Tuning a helical minibinder against an Enterobacterales prophage protein

The surface this binder covers is a long stretch of helices on a prophage protein from Enterobacterales. Leucines, isoleucines, valines and cysteines form a nonpolar strip, bordered by acidic residues, a few arginines and a histidine. An 86-residue minibinder lays three helices along it.

The target, which may be one domain of the protein: MYDDTPLELDELIDQCRALVYAAVRIEREGVREILLFILQERIECLHNTCQKQIKEELAEANATNG

The starting binder: MKKKSEKEEEKAAKKILKKLKKGEKITLEELFLLVDANFIIIIEELEDALKKPSTSKKMKKILKKVLRLVKTQRKILREQKEEAEA

Folding the sequences together gives this model.
């Protein structure tokens, strides 16, 4: 198991958009398949980063409301 | 003038992304809008690719898998937005 340093939210959004754009337009299916696997990984990273930030913001709001 | 609010949301998402690139903090509402707009773009591109008759059976399976993933994550995000606003 390797350590995976998470990308920042803006980087993940940029990468997801670039990957999907390329993956649906590149006709070489070997390359397209690879790009879609990378896109899938970046989508999962985006989800995790987003969930972490949502939970942090909600926890902060609740503490202030205390 | 049919989709003024959607056009405004797309402009807002672009501005929010620029804020993140500058290192500025964004609000929870801005986060929801930015990420949802991103998912919409991905879903539209994947759905368009699935409509092409030249897409092989193997590629359709991969595209549907990724599409299903994105749609599931978008549903979770929208549910969280509704919970935060309740």
């Amino acid at each position: 198991m390797y350590d995976d340093t998470p990308l920042e939210l803006d980087e993940l959004i940029d990468q997801c958009r670039a990957l999907v754009y390329a993956a649906v337009r590149i006709e070489r299916e070997g390359v397209r398949e690879i790009l879609l696997f990378i896109l899938q990984e970046r989508i999962e990273c985006l989800h995790n980063t987003c969930q972490k930030q949502i939970k942090e913001e909600l926890a902060e709001a609740n503490a202030t409301n205390g | 003038m049919k989709k003024k609010s959607e056009k405004e949301e797309e402009k807002a998402a672009k501005k929010i992304l620029k804020k993140l690139k500058k290192g500025e903090k964004i609000t929870l509402e801005e986060l929801f809008l930015l990420v949802d707009a991103n998912f919409i773009i991905i879903i539209e591109e994947l759905e368009d690719a699935l409509k092409k008759p030249s897409t092989s059976k193997k590629m359709k399976k991969i595209l549907k898998k990724v599409l299903r993933l994105v749609k599931t994550q978008r549903k979770i995000l929208r549910e969280q937005k509704e919970e935060a606003e309740a």

Every structure and binding outcome here is computed, and none is measured. Each trial applies substitutions to the incumbent, the best design so far, and they carry forward only if the variant replaces it. Substituted residues always belong to the binder.

Trial 1 makes V35F and A84V. V35, in helix 2, rests against target C50, and A84 grazes target L58. With this pair, predicted binding weakens. F35 reaches target L9 and L46 as well as C50, and V84 settles against L58. The ring may be too bulky for its place between the helices, though the added contacts alone don't explain the loss.

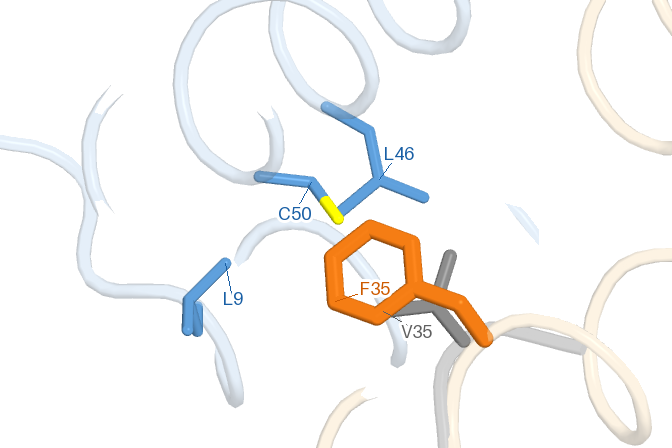
V35F beside target L9, L46 and C50, with the old side chain gray, the new one orange and target residues blue. Each close-up shows one of several predicted models, with close polar atoms joined by dashes; the text goes by what most predictions agree on, which may be fewer bonds.

Trial 2 makes K21N, N38F, L69T and L77M. K21 forms a salt bridge with target D14, N38 lies against target I13 and R17, L69 covers target Q40, I43 and E44, and L77 brushes target C50 and I54. The set is worth a look, because it impairs modelled binding. F38 adds target C16 and L46 and M77 packs more closely, but N21 only hydrogen-bonds to target D10 and T69 keeps just Q40. Losing the salt bridge and the leucine's coverage plausibly outweighs the gains.

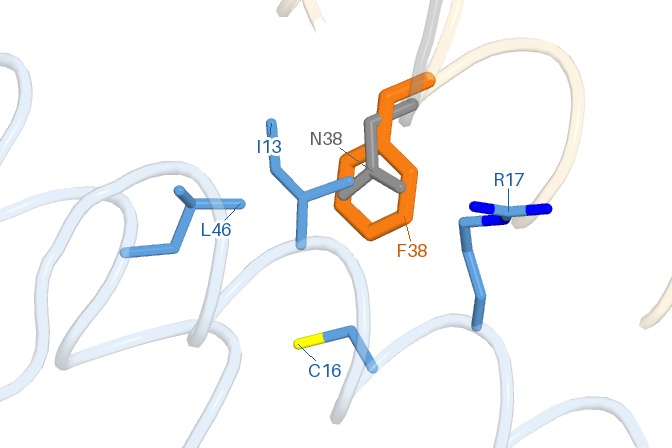
N38F with target I13, C16, R17 and L46.

Trial 3 makes I26L, L34F, K65E and Q73E. L34 touches target I13, while Q73 hydrogen-bonds to target E44 and lies against I43 and H47. I26 and K65 make only glancing contact. After these substitutions, the predicted affinity is lower. F34 adds target L9, and E73 hydrogen-bonds to H47 but lets go of I43 and E44. Placing an acid near E44 is a likely cost, and binder helix 1 also loses some packing.

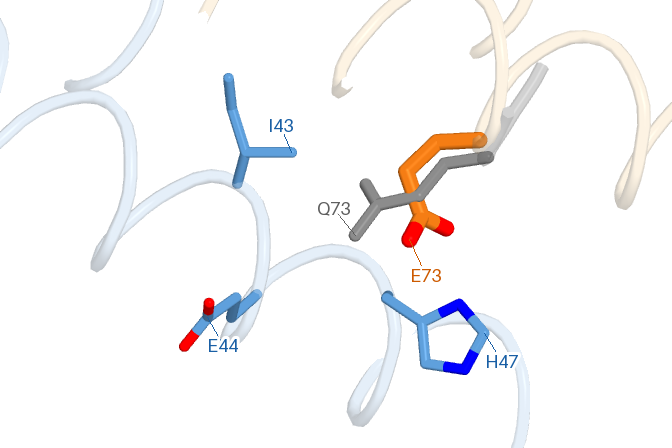
Q73E with target I43, E44 and H47.

Trial 4 makes E45Y and L77A. E45 lies over target V20 and V24 and pairs with R25, while L77 skims target C50 and I54. With these two, computed binding weakens. Y45 keeps the valines and adds target Y21, but the salt bridge is gone, and A77 has no steady contact. An aromatic contact may be a poor trade for the charge pair, although the alanine could also contribute.

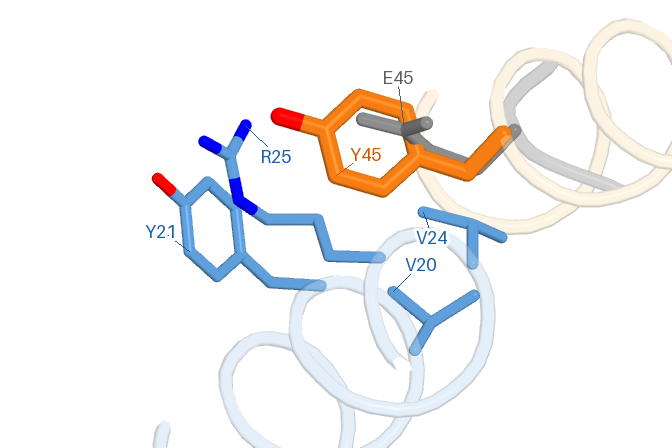
E45Y with target V20, Y21, V24 and R25.

Trial 5 makes F32W, N38I, M59Q and Q80W. F32 rests on target I54, N38 on target I13 and R17, and M59 on target E29, R32 and E33. Q80 hydrogen-bonds to target Q51. This group deserves a look, because it severely impairs predicted binding. I38 keeps the same neighbours, Q59 hydrogen-bonds to R32 and E33, and W80 trades its hydrogen bond for packing against target Q51 and K55. W32 loses steady contact altogether, so a poorly fitting indole is one suspect.

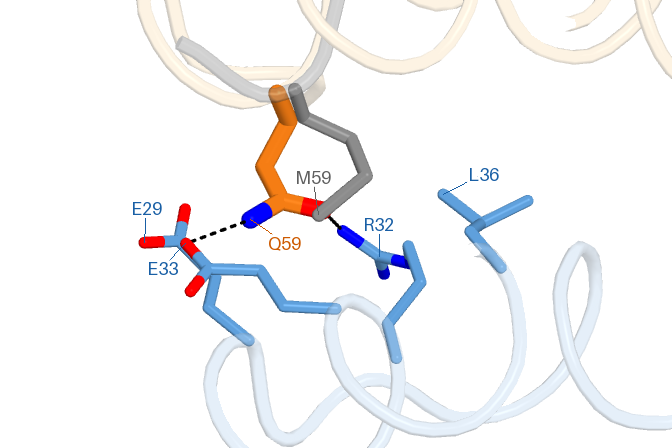
M59Q with target E29, R32, E33 and L36.

Trial 6 makes L17I, L46I, S56P and L77F. L17 contacts target D10 and I13, binder L46 contacts target V20, S56 hydrogen-bonds to target E29, and L77 grazes target C50 and I54. After the changes, the expected affinity is far lower. F77 leans on C50, but I17 loses I13, I46 hardly reaches V20, and proline cannot donate the serine's hydrogen bond. Isoleucine branches closer to the backbone than leucine, which may explain the thinner packing.

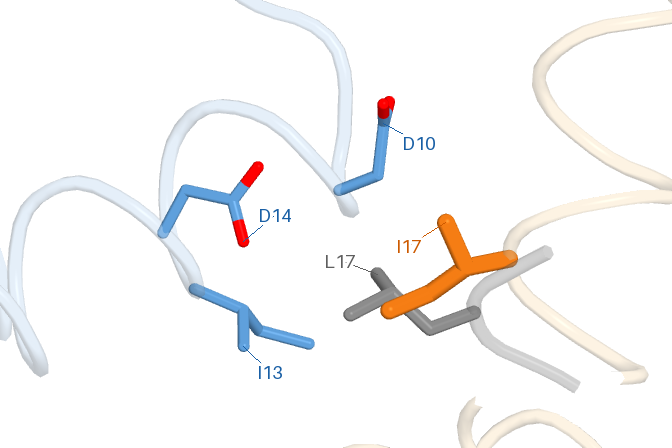
L17I with target D10, I13 and D14.

Trial 7 makes F39Y and Q73K. F39 sits against target L46, and Q73 meets target I43, E44 and H47. With this pair, predicted binding improves. K73 forms a salt bridge with E44 and still lies along H47, whereas Y39 only brushes target L46 and H47. Charge complementarity is the likely reason, and it fits the loss with glutamate at 73, though neither substitution is tested alone. Both carry forward in the new incumbent.

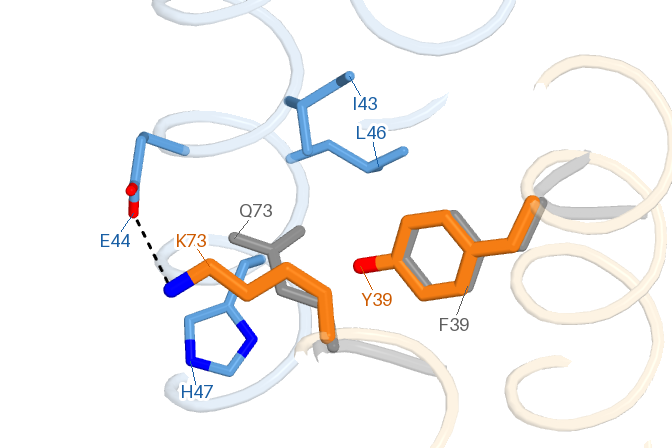
Q73K and F39Y with target I43, E44, L46 and H47.

Trial 8 makes L20N, L34A, L46M and L77F. L20 covers target L9 and D10, L34 target I13, and binder L46 target V20, with L77 at the fringe. The variant is worth a look, because it sharply impairs modelled binding. N20 keeps L9 and hydrogen-bonds to target Q53, A34 scarcely reaches I13, and binder K21 loses its bridge to target D14. M46 retains V20, and F77 meets target C50 and I54. Stripping leucines from the nonpolar patch at L9 and I13 probably does much of the damage.

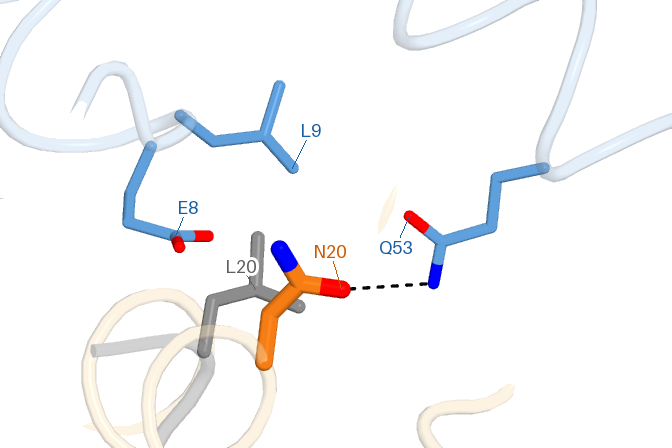
L20N with target E8, L9 and Q53, the old binder laid onto the new pose.

Trial 9 makes E10P, L28V, L31M and V70I. E10 has no steady contact, L28 touches target I54 and E57, L31 target C50 and Q53, and V70 target I43. After these substitutions, the computed affinity is lower. Those contacts survive and M31 adds target L9, yet other binder residues lose packing against target I13, V24 and I43. Proline may distort helix 1, but the local contacts identify no culprit.

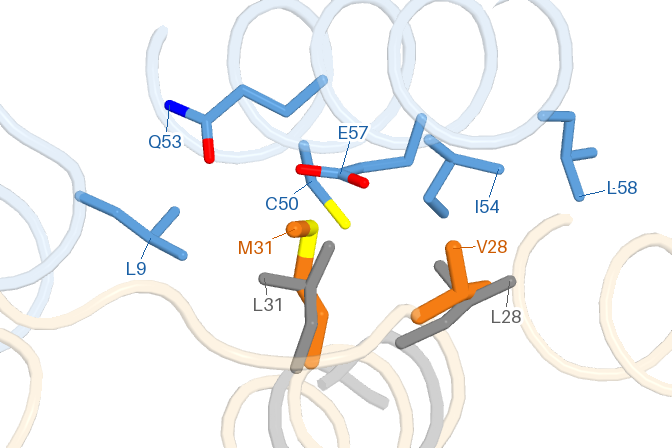
L31M and L28V with target L9, C50, Q53, I54, E57 and L58.

Trial 10 makes I26Y, E45Q, L63A and V66F. I26 grazes target Q53, E45 pairs with target R25, L63 rests on target L36, and V66 on target L36, L39 and Q40. With this set, predicted binding weakens. Y26 gains target L9 and a hydrogen bond to Q53, and F66 adds target I43. However, A63 loses contact, and Q45 holds R25 by a neutral hydrogen bond. As in trial 4, the missing charge at 45 may matter.

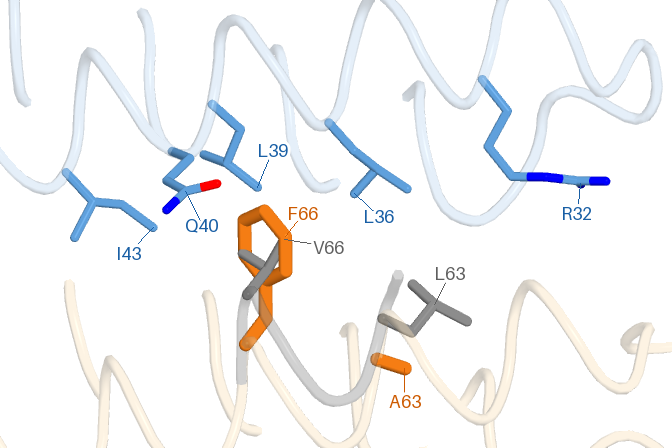
V66F and L63A with target R32, L36, L39, Q40 and I43.

Trial 11 makes I62F and I76F. I62 touches target E33 and L36, and I76 touches target H47. The pair is worth a look, because it hardly moves predicted binding. The rings keep those partners and add target F37 and Q51 respectively. There seems to be room for bulk here but little reward, and the incumbent stays.

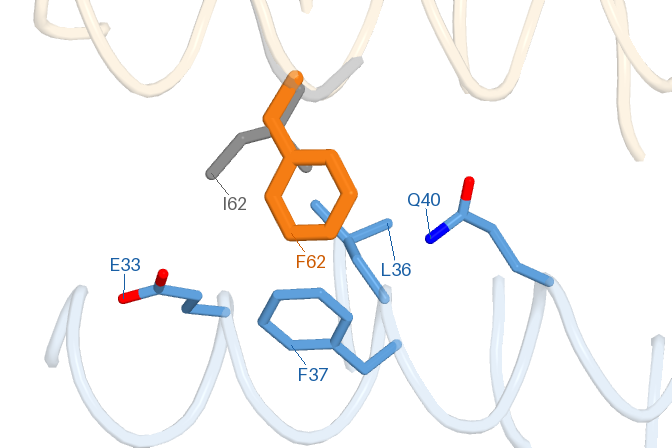
I62F with target E33, L36, F37 and Q40.

Trial 12 makes K14D and M59E. K14 has no steady partner, and M59 lies against target E29, R32 and E33. After both changes, the modelled affinity is about the same. Binder D14 bridges to target R17, and E59 to R32. Exposed salt bridges often barely repay the cost of shedding water, which may apply here. The tolerance for glutamate also suggests that M59Q is not the main problem in trial 5.

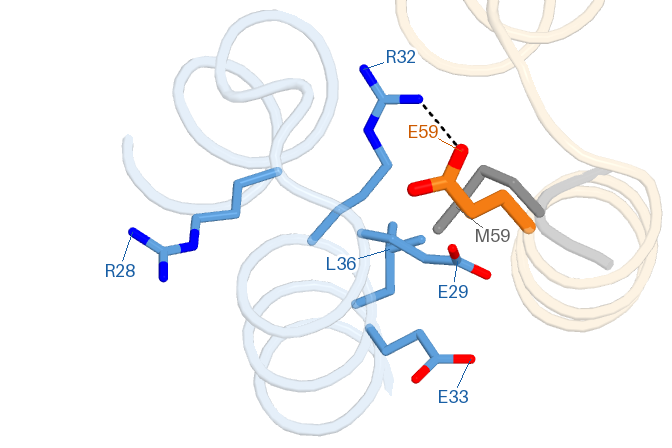
M59E with target R28, E29, R32, E33 and L36.

Trial 13 makes K65M and L77E. K65 lightly touches target Q40, as L77 does target C50 and I54. With these two, predicted binding weakens drastically. The binder can no longer be placed reliably, so there are no new contacts to read. A carboxylate beside nonpolar C50 and I54 could be costly, but that is a guess.

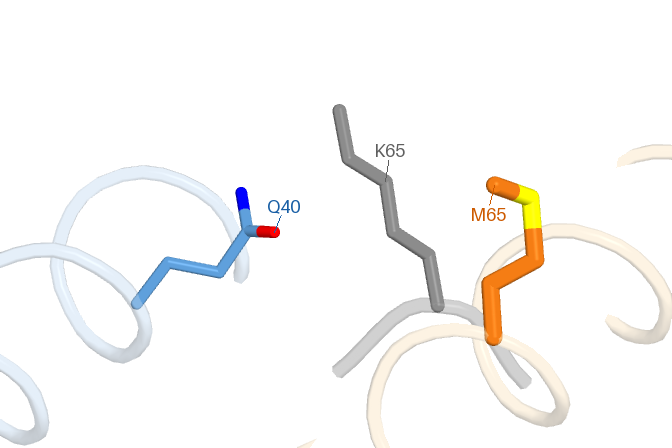
K65M with target Q40, the variant laid onto the earlier design's pose.

Trial 14 makes L20I, A49M, S56A and L77M. L20 covers target L9 and D10, A49 sits against target V24, S56 hydrogen-bonds to target E29, and L77 skims target C50 and I54. This set merits a look, because it greatly impairs computed binding. Again the prediction settles on no trustworthy arrangement. Crowding at 49 and the missing serine hydroxyl are possible causes, with no contacts to confirm either.

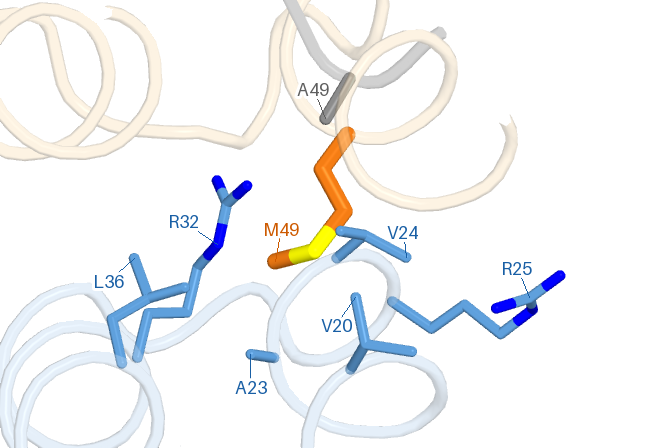
A49M with target V20, A23, V24, R25, R32 and L36, the variant laid onto the earlier design's pose.

Trial 15 makes K7L, K58R, I62A and L63Y. K7 has no steady contact, K58 pairs with target E33, I62 touches target E33 and L36, and L63 touches L36. After these substitutions, the predicted affinity is higher. Y63 packs against target V24 and L36 and hydrogen-bonds to target R32 and the backbone of A23. R58 bridges to both target E29 and E33, while A62 just grazes L36 and L7 stays off the interface. Tyrosine plausibly suits this border between nonpolar and polar surface, and arginine's broad charged tip the neighbouring acids, though their shares can't be separated. All four carry forward in the new incumbent.

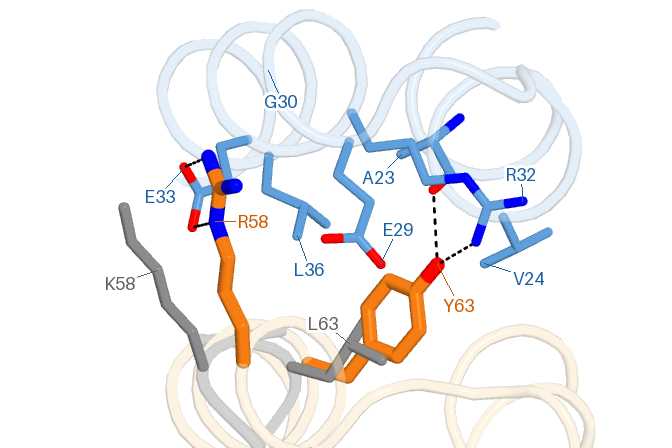
L63Y and K58R with target A23, V24, E29, R32, E33 and L36.

Trial 16 makes E29M and N38T. Binder E29 has no steady contact, and N38 rests on target I13. With this pair, modelled binding holds roughly steady. M29 remains unengaged and T38 keeps I13, so the target probably sees little difference. Neither is kept.

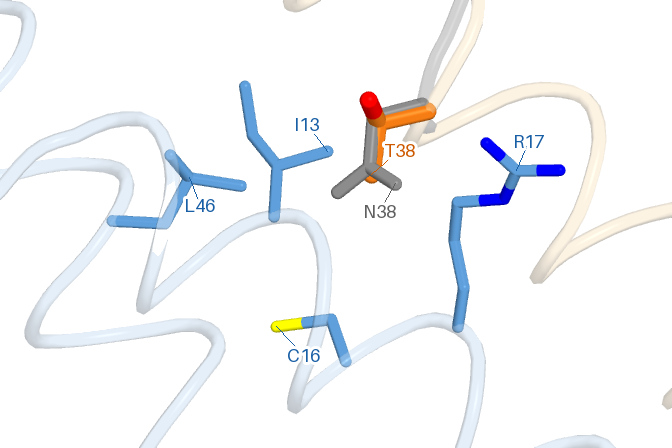
N38T with target I13, C16, R17 and L46.

Trial 17 makes K14N and N38T. K14 lacks a steady partner, and N38 again starts on target I13. The pair is worth a look, because it leaves predicted binding about where it is. T38 retains I13 and N14 hydrogen-bonds to target R17, while salt bridges to target D10 and E29 drop out elsewhere. These small shifts may cancel.

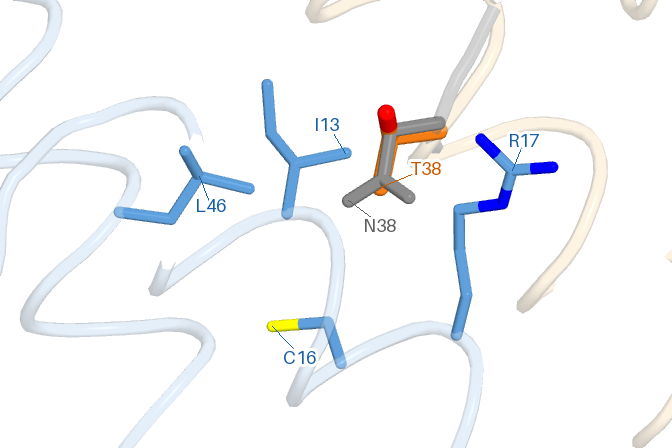
N38T beside target I13, C16, R17 and L46.

Trial 18 makes K65R and T72K. K65 brushes target Q40, and T72 has no steady contact. After the two changes, the expected affinity is essentially the same. R65 still only brushes Q40 and K72 finds no partner, presumably because both lie outside the main interface.

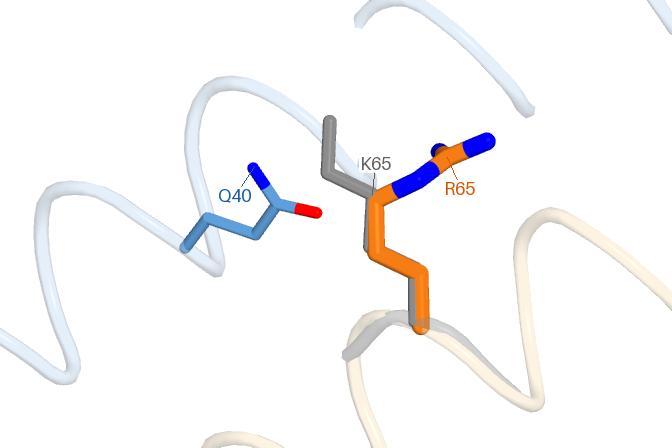
K65R with target Q40.

The best design overall comes from trial 15. It carries K7L, F39Y, K58R, I62A, L63Y and Q73K, has a confidently modelled interface, and is predicted to bind better than the start.

Its sequence: MKKKSELEEEKAAKKILKKLKKGEKITLEELFLLVDANYIIIIEELEDALKKPSTSKRMKKAYKKVLRLVKTKRKILREQKEEAEA

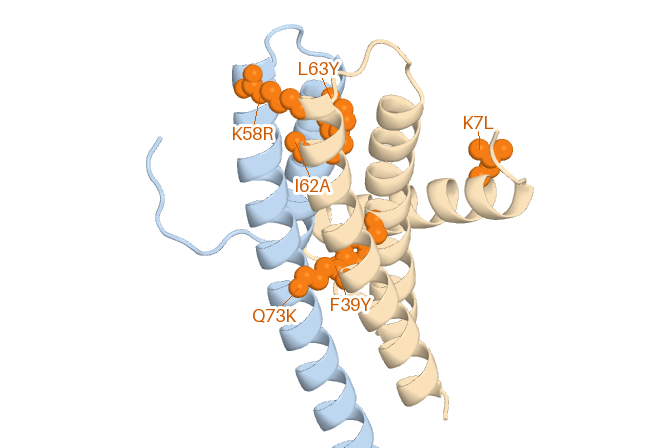
The whole final complex, with the target pale blue, the binder pale orange and side chains that differ from the start as orange spheres.

Against this target, the predictions favor a continuous nonpolar binder face. L17, L20 and L34 cover target L9 and I13, while L28, L31, F32 and V35 cover target C50 and I54. Binder I42, L46 and a small A49 meet target V20 and V24, and V66 and L69 follow the target from L36 to I43. Around that face they favor matched polar groups: K21 for target D10 and D14, an acid at 45 for target R25, S56 and R58 for target E29 and E33, tyrosine at 63 for target A23 and R32, and lysine at 73 for target E44. Binder positions 14, 59, 62 and 76 look more forgiving, and 38 accepts threonine.

The predictions lean against shrinking the leucines at 20 and 34, adding bulk at 32, 35 or 49, removing the charge at 45, and putting an acid at 73 or 77. Every variant that replaces binder L77 fares worse, despite that residue's light contact, so it is prudent to keep. Since every trial combines substitutions, these preferences for single positions remain inferences.